# Side-chain edits in a minibinder against an Rv2525c-like protein

## The starting design and its pose

The starting design was a 66-residue minibinder modelled against an Rv2525c-like glycoside hydrolase-like domain-containing protein from Actinomycetes, of which the sequence below may be a single domain. All structures and binding outcomes described here were computed, and none was measured.

Target sequence: MRYLSKDPSKNLTLAEATALAAAGIWCGVVWETTAGRALDGRAAGAADAREAVRQAAACGMPGGRPIYFAVDTDTTWPRVAAYFQGVRDVLPAEQIGVYGGIRIVAAAADSGLVSWYWQAEAWSGGRWEPRAHIRQAGTSRIDGVEVDNNTGWADDIGQWMPGRPYTLTNNPAARSTDRRRLDEEVR

Starting design: MLILLVPLPPGAIFLNREFPMPKKPPEKEVKLEIIIRYKDGDKEKTVHVTVRAKGNKYEILSIKES

The binder's first strand paired with a target strand, with backbone hydrogen bonds joining binder R17, F19 and M21 to target G152, N150 and D148, respectively. The binder's N-terminal loop lay against target I25 and W26, its second strand met target I142, D143 and V145, and its Y58 reached a target helix at E16 and L20. Each candidate was made from, and compared with, the best design so far, termed the baseline.

## The helix contact and the paired strand

The first edit evaluated was N56D, and the resulting candidate was predicted to bind more loosely than the baseline. Binder N56, in a loop, had rested against target E16. The candidate could not be placed reliably, but repulsion between the new aspartate and that glutamate was a plausible cause.

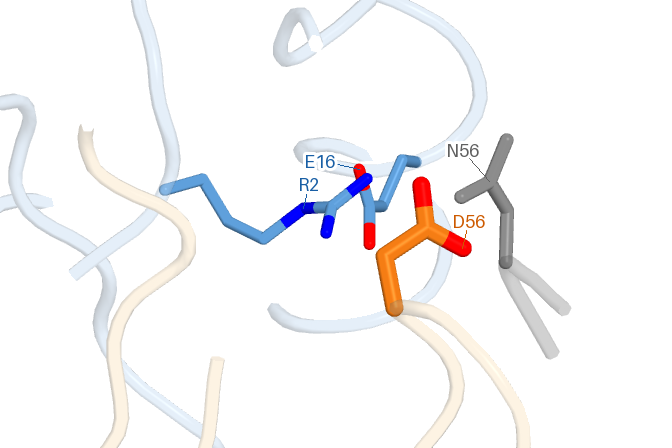
N56D is overlaid on the earlier pose near target R2 and E16, with the old side chain in gray, the new one in orange and target residues in blue. These views use one predicted model apiece and draw its polar contacts as dashes; the text counts only contacts that most of the models share.

The L15Y candidate was set against the baseline, and its predicted binding was far inferior. Binder L15, in the first strand, had only grazed target G152 and W153, and no dependable pose emerged with tyrosine. Such slight contacts did not explain the loss, although the larger ring may have been hard to accommodate.

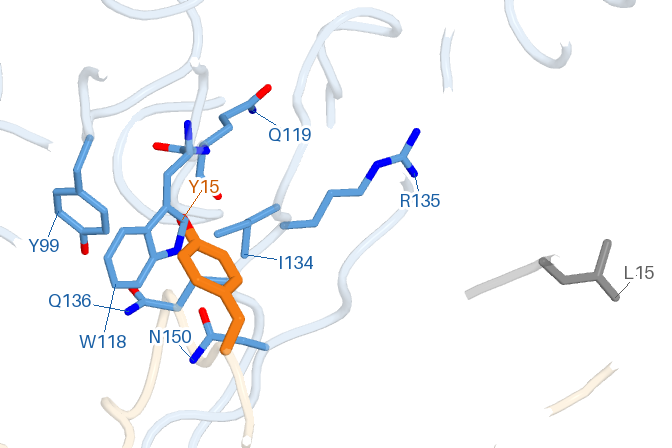
L15Y is overlaid on the earlier pose, with target residues including Y99, W118, I134 and N150.

For I13N with F14H, the computed binding outlook was strongly negative. In the binder's first strand, I13 had made no lasting target contact, whereas F14 had packed against target A154 and D155. The candidate's placement was uncertain. A more polar ring may have weakened that packing, but the effects of the two edits could not be separated.

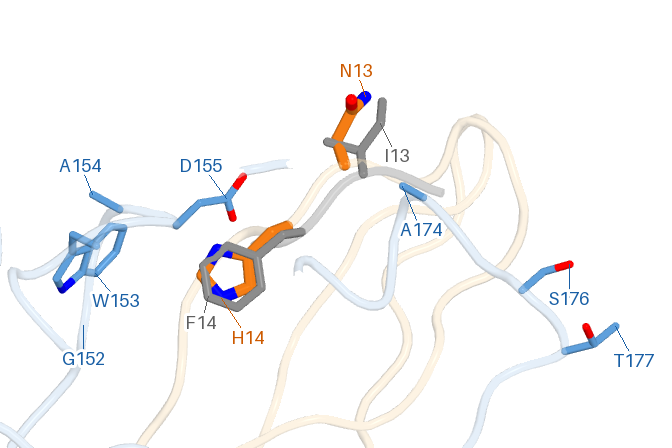
I13N and F14H are shown with target G152 to D155, A174, S176 and T177.

Next evaluated were A12H and M21Y, which together gave a far looser predicted binder. Binder loop residue A12 had brushed target S176, while binder M21 had nestled against target M1, Y3 and W118. No convincing complex was obtained. A rigid tyrosine might fit poorly where flexible methionine had sat, though A12H could also have been responsible.

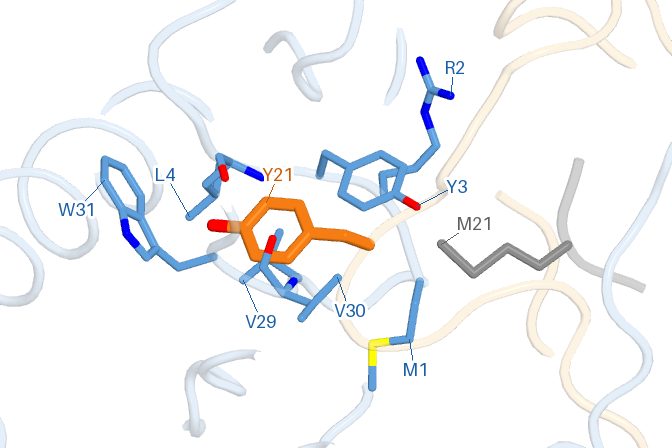
M21Y is overlaid on the earlier pose beside target M1 to L4 and V29 to W31.

## Contacts around the paired strand

When the candidate carrying I3M and V30K was compared with the baseline, its modelled binding was far inferior. Binder I3, in the N-terminal loop, had shared a backbone hydrogen bond with target W26 and packed against W26, I157 and Q159. Binder V30, in the second strand, had lain against target D143 and V145. The new pose was unresolved, and losing either branched hydrophobic side chain could have spoiled the fit.

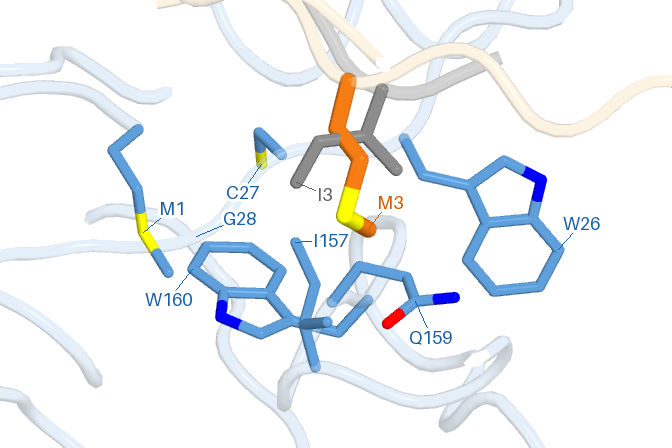
I3M is overlaid on the earlier pose among target residues including W26, I157 and Q159.

The predicted outlook for F14Y with Y58V was negative. Binder F14 had contacted target A154 and D155, and binder Y58, in the fourth strand, had hydrogen-bonded to target E16 while packing against E16 and L20. Valine offers neither the hydroxyl nor the reach of tyrosine, but with paired edits and no trustworthy pose, the cause remained open.

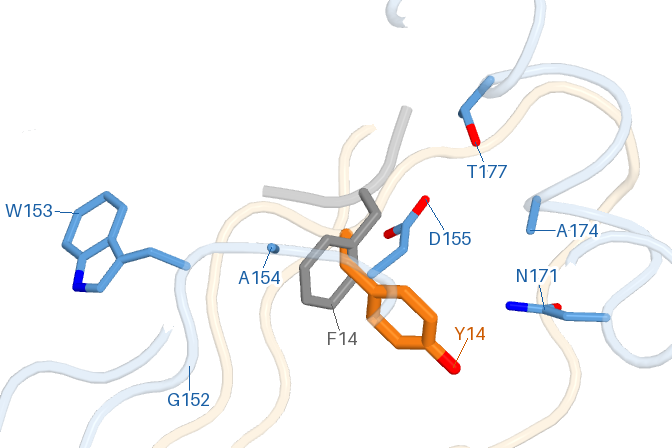
F14Y, from the paired edit, is shown with target residues including W153, A154, D155 and N171.

F14Y was then evaluated alone, and the result was a looser predicted binder than the baseline. Binder Y14 kept the contact with target D155 but lost A154. Binder R17 exchanged its salt bridge to target D155 for a hydrogen bond to the A154 backbone, and binder M1 and P25 lost their packing against target W118 and R2, respectively. The added hydroxyl appeared to unsettle a site better suited to phenylalanine.

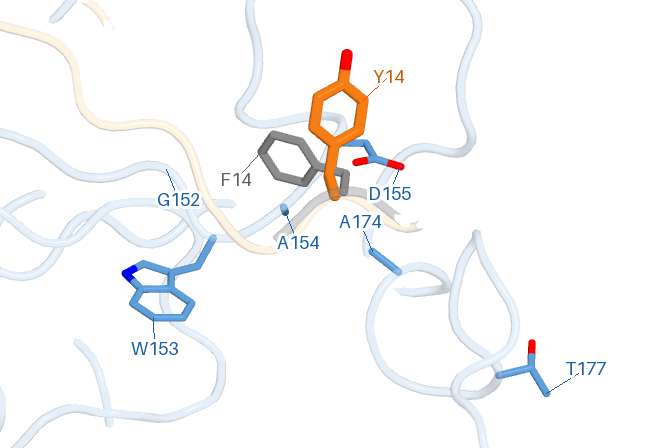
F14Y alone is shown with target G152 to D155, A174 and T177.

## The binder's loops

Set against the baseline, which was still the starting design, L5G showed superior predicted binding and was carried forward. Binder L5 had packed against target W26, whereas glycine only skimmed target G24, W26 and N171. Binder M1 also lost its contact with target W118. These changes did not explain the gain, though glycine's flexibility may have relieved strain in the loop.

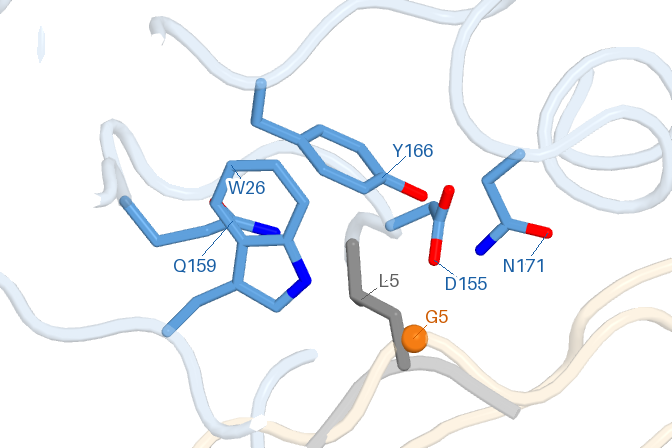
L5G is shown with target W26, D155, Q159, Y166 and N171.

For P7I, the computed outlook against this new baseline was strongly negative. Binder P7 had made only glancing contact with target N171 and A173, and the candidate had no reliable pose. Lost packing seemed an insufficient explanation, and the loop may instead have accommodated a β-branched residue poorly.

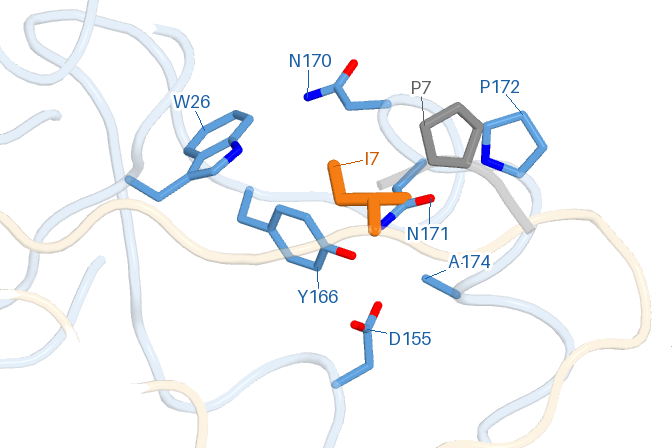
P7I is overlaid on the earlier pose, with target residues including W26, Y166, N171 and P172.

Evaluation of A12L gave a candidate expected to bind far more loosely. In this baseline, the backbone of binder A12 hydrogen-bonded to target S176, but with leucine the complex could not be modelled with confidence. A preference for a small residue here would fit both this result and the earlier pair containing A12H.

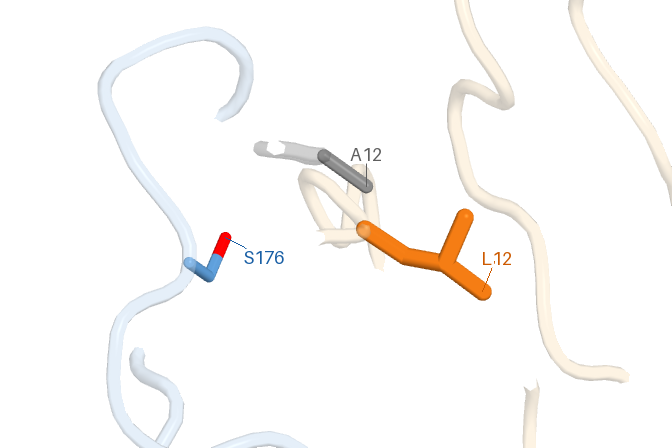
A12L is shown beside target S176.

The K24R candidate was compared with the baseline, and its predicted binding was essentially indistinguishable. Binder K24 had packed against target K10. Arginine kept that contact and added a salt bridge to target D7 and a hydrogen bond to S9. The cost of desolvating these polar groups may have offset the new bonds, and the edit was not retained.

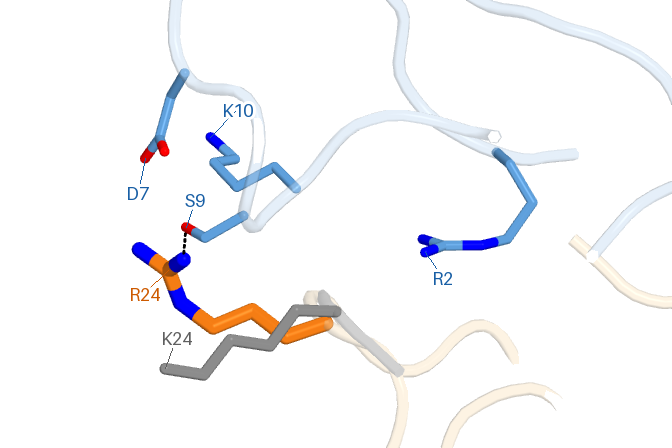
K24R is shown with target R2, D7, S9 and K10.

## The paired strand and the N-terminus

The predicted outlook for R17V was positive, and this candidate became the baseline. Binder R17 had formed a salt bridge with target D155 and a hydrogen bond to its backbone. Valine gave these up, but kept the backbone pairing with target G152 and packed against that residue. The pose shifted, and binder M1 and L2 lost their contacts with target M1 and I25, respectively. Valine's preference for β-strands may have outweighed the lost interactions.

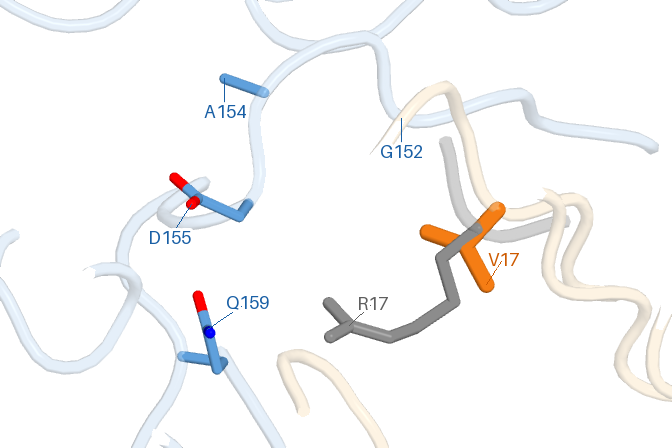
R17V is shown with target G152, A154, D155 and Q159.

L4E and P7K were evaluated together, giving a tighter predicted binder, and both were carried forward. Binder L4 had packed against target I25. After a further shift in pose, E4 lay against target G24, shared a backbone hydrogen bond with it and formed a salt bridge to target R164. Binder P7 had by then only brushed target R179 and L182, and K7 made no persistent contact. Binder M1 gained backbone hydrogen bonds to target D155 and Y166. Charge pairing and a reseated N-terminus plausibly helped, but neither edit could be credited alone.

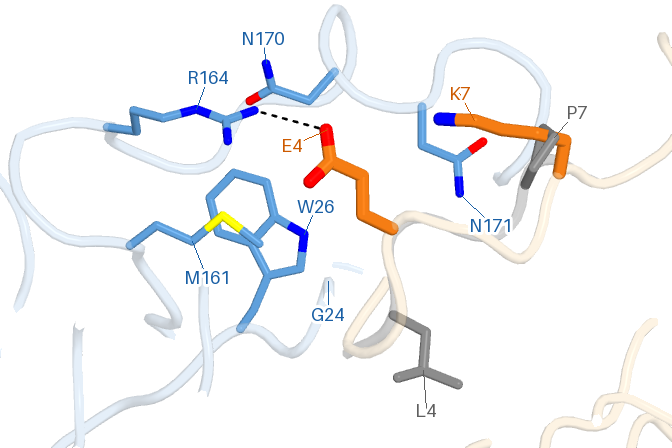
L4E and P7K are shown with the old binder overlaid on the new pose, near target residues including G24, W26 and R164.

## The margins of the interface

Against the updated baseline, the modelled binding of I13V was about the same, and isoleucine was kept. Neither side chain engaged the target consistently from this first-strand position, so trimming one branched hydrophobic residue to another probably mattered little.

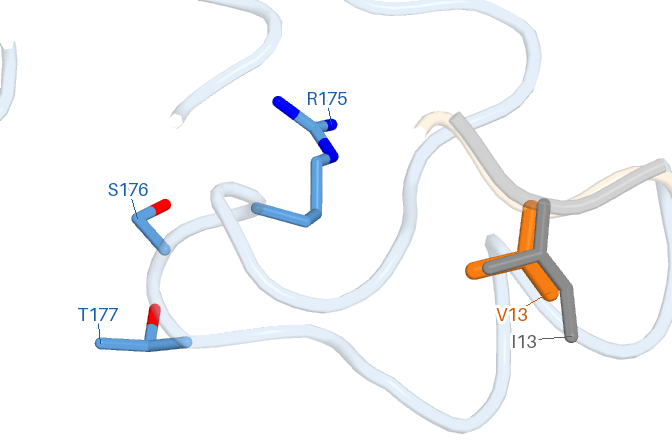
I13V is shown with target R175, S176 and T177.

For K28R, the computed outlook was likely neutral, and the edit was not adopted. Binder loop residue K28 had lacked a stable contact, whereas arginine hydrogen-bonded to the backbone of target D143 and lay against V145. Ordering a long, mobile side chain may have cost as much as these contacts returned.

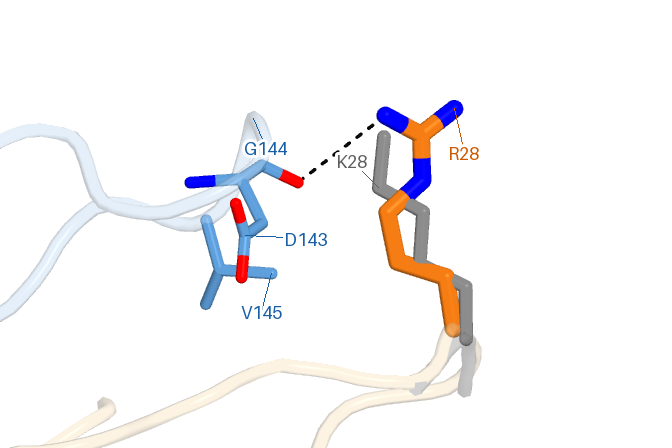
K28R is shown with target D143, G144 and V145.

## The interface as a whole

The best design carried L4E, L5G, P7K and R17V. It had a confidently modelled interface and was predicted to bind far better than the starting design.

Final design: MLIEGVKLPPGAIFLNVEFPMPKKPPEKEVKLEIIIRYKDGDKEKTVHVTVRAKGNKYEILSIKES

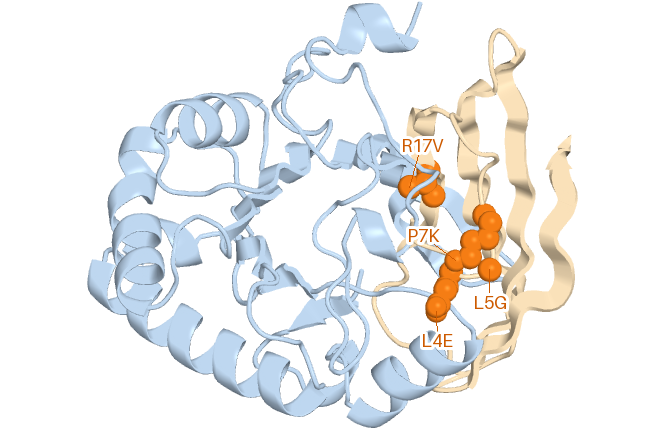
The final complex is shown with the target in pale blue, the binder in pale orange and the side chains that differ from the start as orange spheres.

The predictions favored a binder strand paired with target D148, N150 and G152 and bearing nonpolar side chains. These were binder F14 against target A154 and D155, V17 against G152, F19 against M1, I134 and I157, and M21 against M1, Y3 and W118. At the binder's N-terminus they favored glycine at position 5 and, together with K7, a glutamate at position 4 facing target R164. The preferred design also kept hydrophobic I3 against target I25, V30 and L32 against target V145 and I142, and Y58 against the target helix, although none of these was tested alone.

The predictions disfavored an acidic residue at binder position 56 beside target E16, tyrosine at binder positions 14 or 15, isoleucine at 7 and added bulk at 12. Extra polar contacts from arginine at binder positions 24 or 28 brought no predicted benefit.